# Editing a nanobody against a bacterial YbjN domain-containing protein

Target, a bacterial YbjN domain-containing protein: MNPALKAVRDYLESKGIKFEETAPNTIWFSLLVPTPETQGMPNRVVSCSIRIPQAIIQTLNFTVAVMAVELTDELFEHITSFFMRYQSTELKVGRIVVQPDGSILYHYCQFLGSGGNVDRFSVAAMITTAIIEISSIYKAKDDALRVLPKPTVSHFGLA

Starting nanobody, numbered sequentially along the chain: DVQLQESGGGSVQAGGSLTLSCTASGLIFNNYRMGWYRQAPGKERELIATITYEGDTRYKDSVQGRFIITRDNTGDNTKSTVTLQMNRLKPEDTAVYYCNTYSPLEQKNTWGQGTRVTVSS

In silico complex, binder last:
């Protein structure tokens, strides 16, 4: 096992976080992200992957599925523009990826050192920072969607 | 990996109603879009309804106004249940109904085993 993936696995185990290793060089897990703007609401569960692609220069790639929105061409352009501006000033570590299917991802990538290592503190910092930044993306999402007409809610769920 | 389990299928006379449920379990992708597809005999599987975690819905024209998709997100978010309320059923709605979710991390669809709905004249 790659030493960096071992460090990730050890961290997840130390926090009691369940994970799966069903693909090569990949760890799948879930995180709980606080949603403070809705009193009494449960934390959101976000799906995560940490992957080391096969390459000469190895990187640790951390990707989180943050949310999904219904897309029209107009909404896609608005969401993309909003998050391009948002991330340039409000995210310190990760970045937002808006996919054509309406999925919004959080992505972080770092180089691995000689021997493919990452220390345990760096893993903790990466995950903790992601939780903070993803929580802020949920808050920003309400602002991003407020300025567009939502699809009309019909009597039987017309979007 | 996510596992999907459908329930609630059965036989009903035209004009009747049925409710399908789908429970997603495993490492839950609560922020992914979930949906219902159906496959009538001899036909291709077709998408009929989707719902996001936030509750945004979309319907195929042929079921619009008759079918209602809802999503119940639990407190610890280790499970997610999606419900399809089917009203004013027609014989043309006879099919196997499949629950689905799409993983943007894997770029992969996950399917349930399906539940059969039969609508008699």
């Amino acid at each position: 096992m790659n030493p960096a993936l071992k460090a990730v696995r050890d961290y997840l185990e130390s926090k009691g976080i369940k994970f799966e290793e069903t693909a090569p060089n990949t760890i799948w897990f879930s995180l709980l992200v606080p949603t403070p703007e809705t009193q009494g609401m449960p934390n959101r569960v976000v799906s995560c992957s940490i992957r080391i692609p096969q390459a000469i220069i190895q990187t640790l790639n951390f990707t989180v599925a943050v949310m999904a929105v219904e897309l029209t061409d107009e909404l896609f352009e608005h969401i993309t523009s909003f998050f391009m501006r948002y991330q340039s000033t409000e995210l310190k570590v990760g970045r937002i990826v808006v996919q054509p299917d309406g999925s919004i991802l959080y992505h972080y990538c770092q180089f691995l050192g000689s021997g493919g290592n990452v220390d345990r503190f760096s893993v903790a910092a990466m995950i903790t920072t992601a939780i903070i930044e993803i929580s802020s993306i949920y808050k920003a999402k309400d602002d991003a969607l407020r300025v567009l007409p939502k699809p009309t809610v019909s009597h039987f769920g017309l979007a | 990996d996510v596992q999907l389990q459908e329930s609630g299928g059965g036989s009903v006379q035209a004009g009747g109603s049925l409710t399908l449920s789908c429970t997603a379990s495993g490492l839950i992708f609560n922020n992914y879009r979930m949906g219902w597809y159906r496959q009538a005999p001899g036909k291709e599987r077709e998408l009929i309804a989707t719902i996001t975690y936030e509750g945004d819905t979309r319907y195929k024209d042929s079921v619009q106004g008759r079918f209602i998709i809802t999503r119940d997100n639990t407190g610890d978010n280790t499970k997610s249940t999606v419900t399809l309320q089917m009203n004013r059923l027609k014989p043309e709605d006879t099919a196997v109904y499949y629950c689905n979710t799409y993983s943007p991390l894997e770029q992969k669809n996950t399917w349930g085993q399906g539940t059969r709905v039969t609508v008699s004249s």

All structures and binding changes here are computer predictions, not laboratory measurements.

## Step 1. What does T52K + T57Q do to the binder?

Result: The design is a poorer predicted binder, so the start remains the template, the best design so far. Binder T52 rests against target A68 and V69, while binder T57 has no stable partner. Lysine may fit that patch badly, but the new placement is too uncertain to tell.

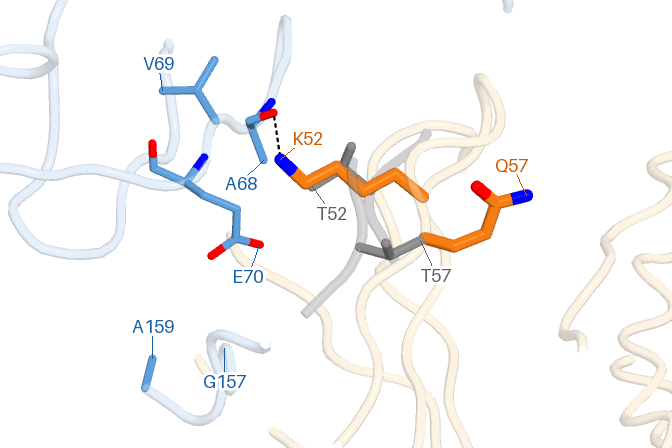
T52K + T57Q near target A68, V69 and E70, with old side chains gray, new ones orange and target residues blue. The close-ups each come from a single predicted structure, whose polar contacts are dashed; the text counts only contacts that most of the models share.

## Step 2. How does L27V + L105W fare?

Result: It underperforms in silico. In the template, L27 lies against target K18, F19 and E20, and L105 against target W28, S47, C48, T63 and A65. Valine may be too short or tryptophan too bulky, though no reliable complex emerges to show either.

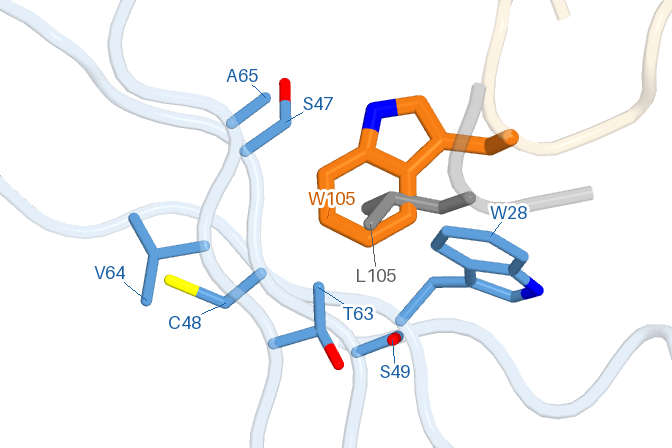
L105W among target W28, C48, T63 and A65.

## Step 3. What about S103N + L105I?

Result: A large predicted gain makes this the template. In CDR3, the third binding loop, N103 grazes target W28, where serine had no stable contact. Binder I105 keeps target W28, C48, T63 and A65 and exchanges S47 for V64. Isoleucine branches nearer the backbone and may suit this largely nonpolar strand surface, but neither edit is tested alone.

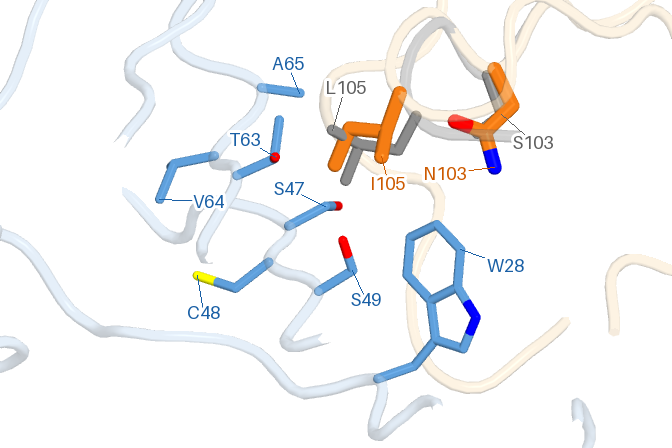
S103N + L105I beside target W28, C48, V64 and A65.

## Step 4. What follows from T50S + Y102L + E106G?

Result: This is expected to be a much weaker binder. The template's hydrogen bonds from T50 to target E70 and from Y102 to target D101 disappear, and glycine only brushes target W28, which E106 leaned on. Binder R33 also loses its salt bridge to target E70. Together, these losses plausibly loosen the hold on the target's acidic loops.

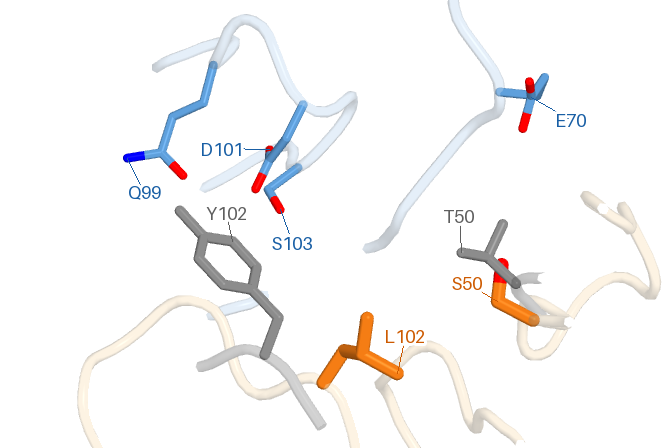
T50S + Y102L near target E70 and D101.

## Step 5. How does N30L + Y53H compare?

Result: Predicted binding is about level, and the template stays. Binder position 30 gives up a hydrogen bond to the backbone of target V45, but binder N31 takes it over, perhaps compensating. The binder also loses Y53's contact with target R44 and T50's bond to target E70, so neither looks essential.

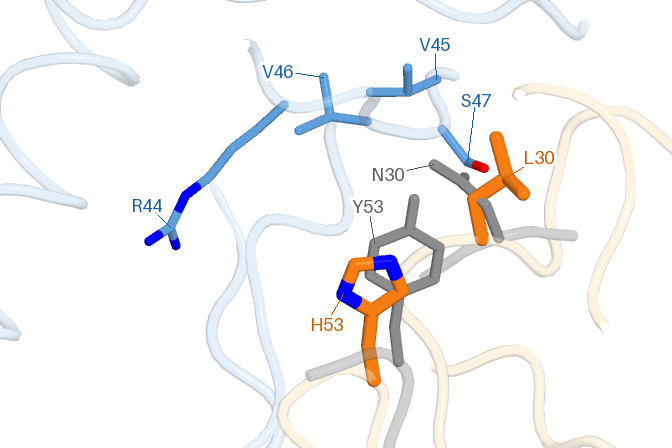
N30L + Y53H beside target R44, V45 and S47.

## Step 6. What happens with N30E + T50S + Y53M?

Result: The edits bring a predicted loss. The three positions let go of target V45, E70 and R44, respectively. Step 5 tolerates similar losses, but here no replacement bond appears, the binder shifts, and its I28 leaves target W28 and F29, which may explain the difference.

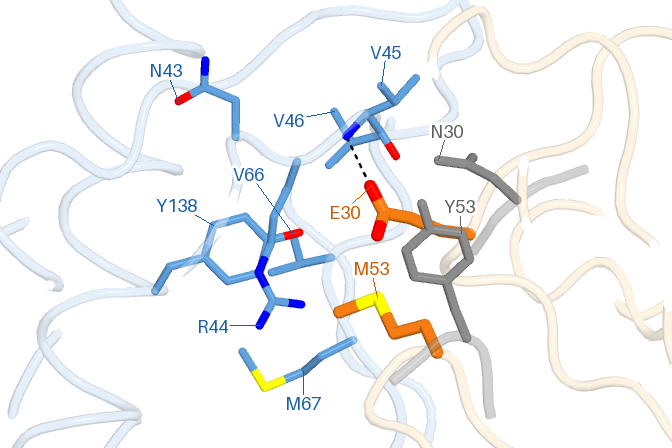
N30E + Y53M near target R44 and V45.

## Step 7. Where does E54Q + N103G lead?

Result: The variant underperforms the template in silico. In CDR2, neutral Q54 still touches target R44 but cannot form glutamate's salt bridge. In CDR3, glycine drops the light contact with target W28 and may make the loop more flexible. Either edit could be responsible.

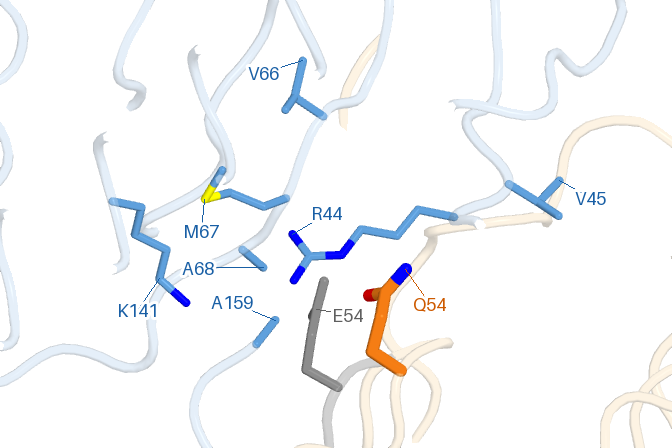
E54Q beside target R44 and K141.

## Step 8. What does I28P + F29P change?

Result: Predicted binding hardly moves, and the template is kept. Binder P28 holds target W28 but releases target F29, while binder P29 skims target S47 as phenylalanine did. This stretch of CDR1 seems to tolerate proline's restricted backbone.

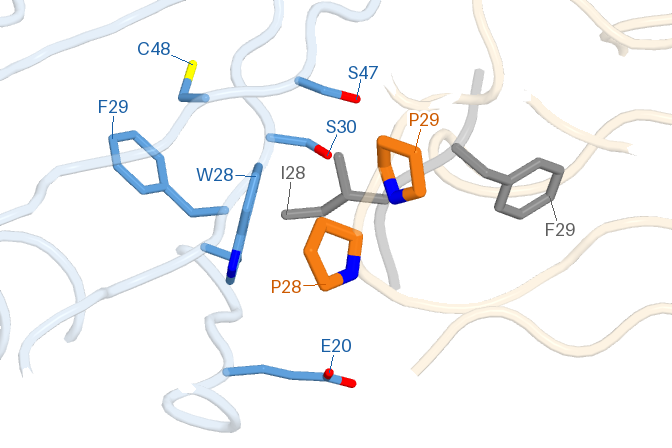
I28P + F29P near target W28, F29 and S47.

## Step 9. How does E54I + P104H perform?

Result: It is a far poorer predicted binder. Isoleucine cannot replace E54's salt bridge to target R44. Histidine displaces a compact proline that nestles against target S103 and L105, its backbone bonding to target Q99. Both losses may matter, but the variant cannot be placed reliably.

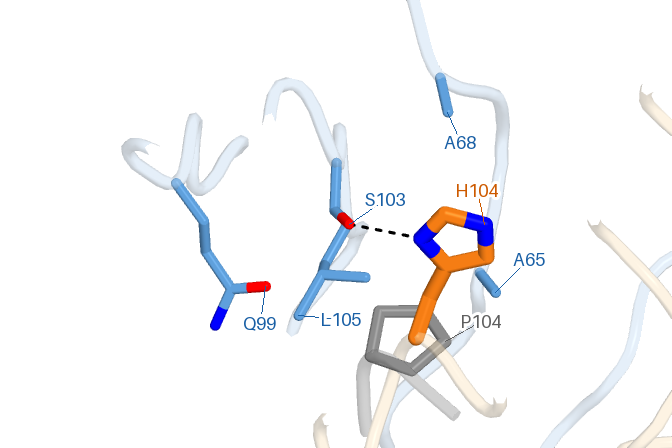
P104H among target Q99, S103 and L105.

## Step 10. What comes of E54D + Y102W + N103S?

Result: A weaker binder is expected, even though D54 pairs with both target R44 and K141. Binder W102 keeps a hydrogen bond to target D101 without tyrosine's packing, and binder S103 loses touch with target W28. The CDR3 edits are therefore the likelier cost.

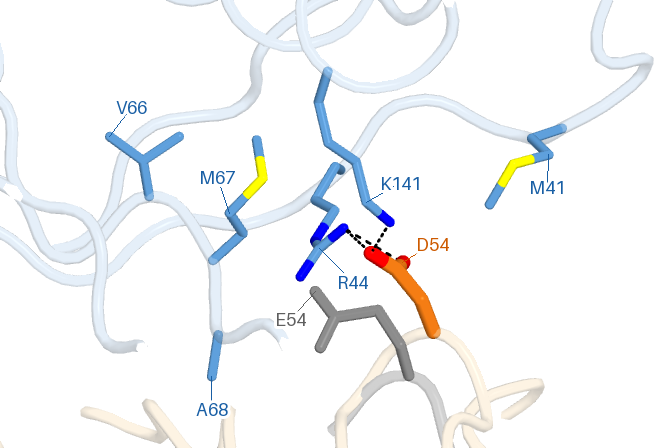
E54D near target R44 and K141.

## Step 11. What is the effect of Y32F + Y59L + E106D?

Result: This design outperforms the template in silico and replaces it. Binder Y32 only brushed target W28 and S47, whereas F32, lacking the hydroxyl, settles against target S47 and A65. Binder position 59 still has no stable partner, D106 retains target W28, and binder N103 now sits more fully against that ring. Closer packing may explain the gain, though no edit is isolated.

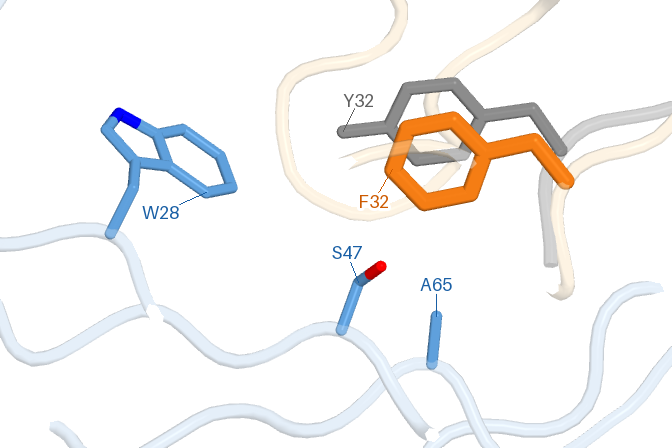
Y32F beside target W28, S47 and A65.

## Step 12. How does I28L + T57V turn out?

Result: It roughly ties in silico and is not carried forward. Binder L28 keeps target W28 and trades target F29 for a backbone hydrogen bond to target S47. Binder position 57, once just grazing target E70, now touches target V153 and pairs backbones with target T152 and S154. These added contacts bring no evident benefit.

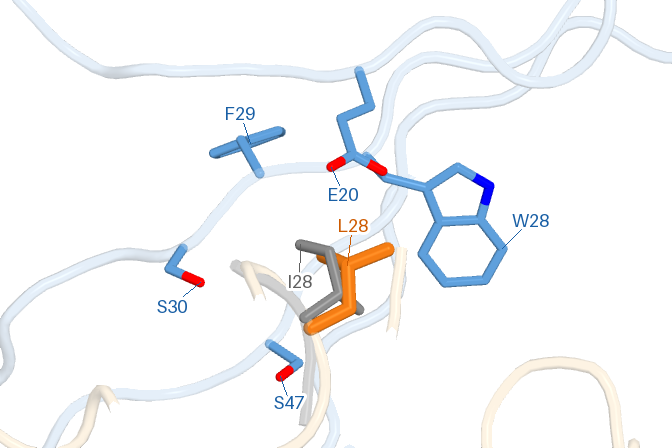
I28L near target W28, F29 and S47.

## Step 13. What does N31F + F32Y bring?

Result: Predicted binding weakens. Binder N31 sits against target V46 and A65 and hydrogen-bonds to target S47 and the A65 backbone. Phenylalanine's side chain cannot make such bonds and finds no lasting contact, while binder Y32 keeps target A65 but not S47. Losing the small amide is a plausible cause, though tyrosine may contribute.

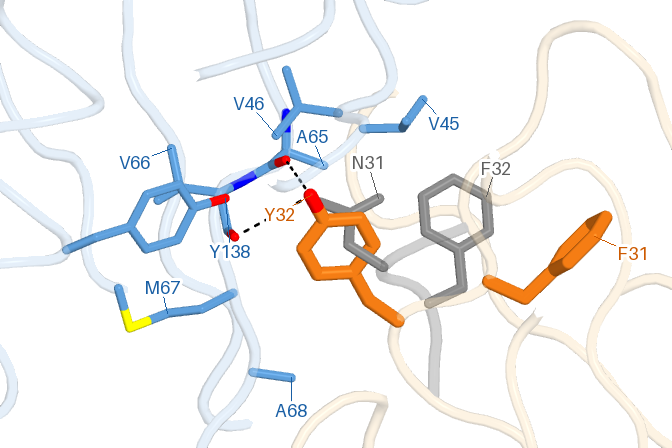
N31F + F32Y near target V46 and A65, with the old binder overlaid on the new pose.

## Step 14. And I28S + D56R + I105L?

Result: The design is a poorer predicted binder. Its S28 swaps packing against target W28 and F29 for hydrogen bonds to target F29, S30 and S47. Its R56 leaves target E70 for a salt bridge with target D73, and its L105 adds target S47 and S49 to isoleucine's contacts. The contacts do not clearly explain the loss, although step 3 also hints at a preference for isoleucine.

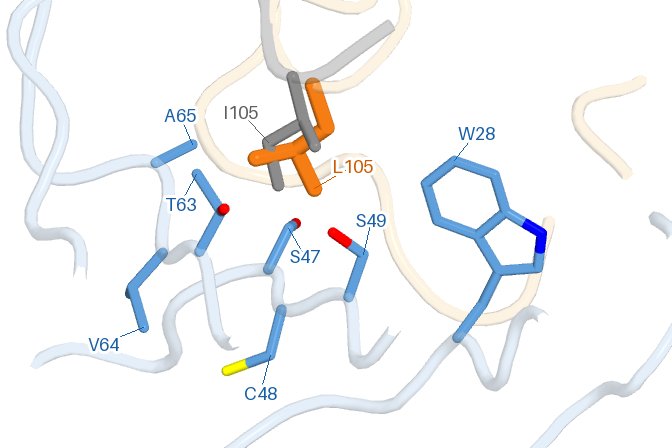
I105L among target W28, S47, S49 and V64.

## Step 15. How does E54D + Q107R do?

Result: It is a better predicted binder and becomes the template. Binder E54 formed a salt bridge with target R44 alone, while the shorter D54 also engages target K141. Binder R107, like glutamine, scarcely reaches target Q99. The added charge pairing is the likelier explanation, though step 10 shows that it does not guarantee a gain.

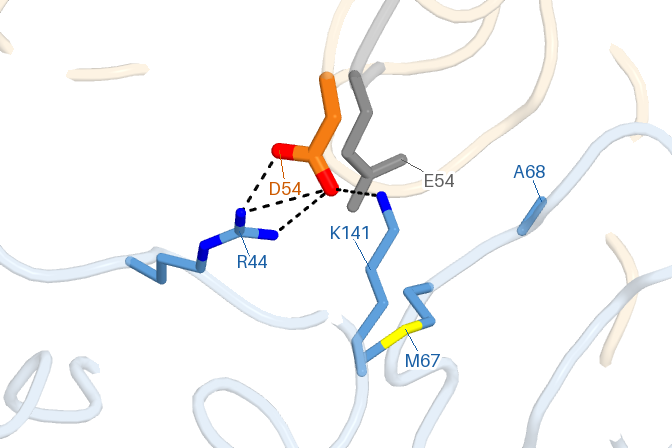
E54D with target R44, A68 and K141.

## What does this target want from a binder?

The best design overall comes from step 15: DVQLQESGGGSVQAGGSLTLSCTASGLIFNNFRMGWYRQAPGKERELIATITYDGDTRLKDSVQGRFIITRDNTGDNTKSTVTLQMNRLKPEDTAVYYCNTYNPIDRKNTWGQGTRVTVSS

It carries Y32F + E54D + Y59L + S103N + L105I + E106D + Q107R. Its interface is modelled with confidence, and it is expected to be a far stronger binder than the start.

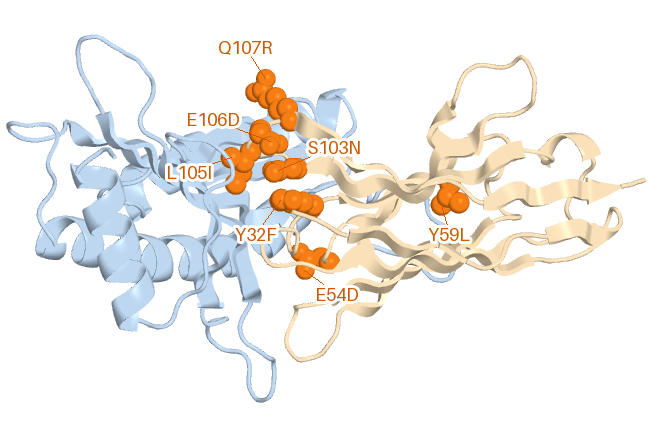
The final complex, with the target pale blue, the binder pale orange and side chains that differ from the start as orange spheres.

Because edits always come in groups, preferences at single positions are inferences. The predictions favor a CDR3 that covers the target's strands with compact nonpolar side chains: I105 on target W28, C48 and T63 to A65, and P104 on target A65, S103 and L105. Binder N103 and D106 also rest on target W28. In CDR1, they favor a small hydrogen-bonding residue at 31, phenylalanine at 32, and leucine at 27 against target K18 to E20.

Around this core, they favor complementary charge and polarity: an acid at binder 54, preferably aspartate, for target R44 and K141, and binder R33 and Y102 for target E70 and D101.

Binder positions 28 to 30 tolerate some substitutions. The predictions disfavor combinations that put bulky rings at binder 31, 104 or 105, remove the charge at 54, or place glycine at 103 or 106. Extra contacts alone do not ensure a predicted gain.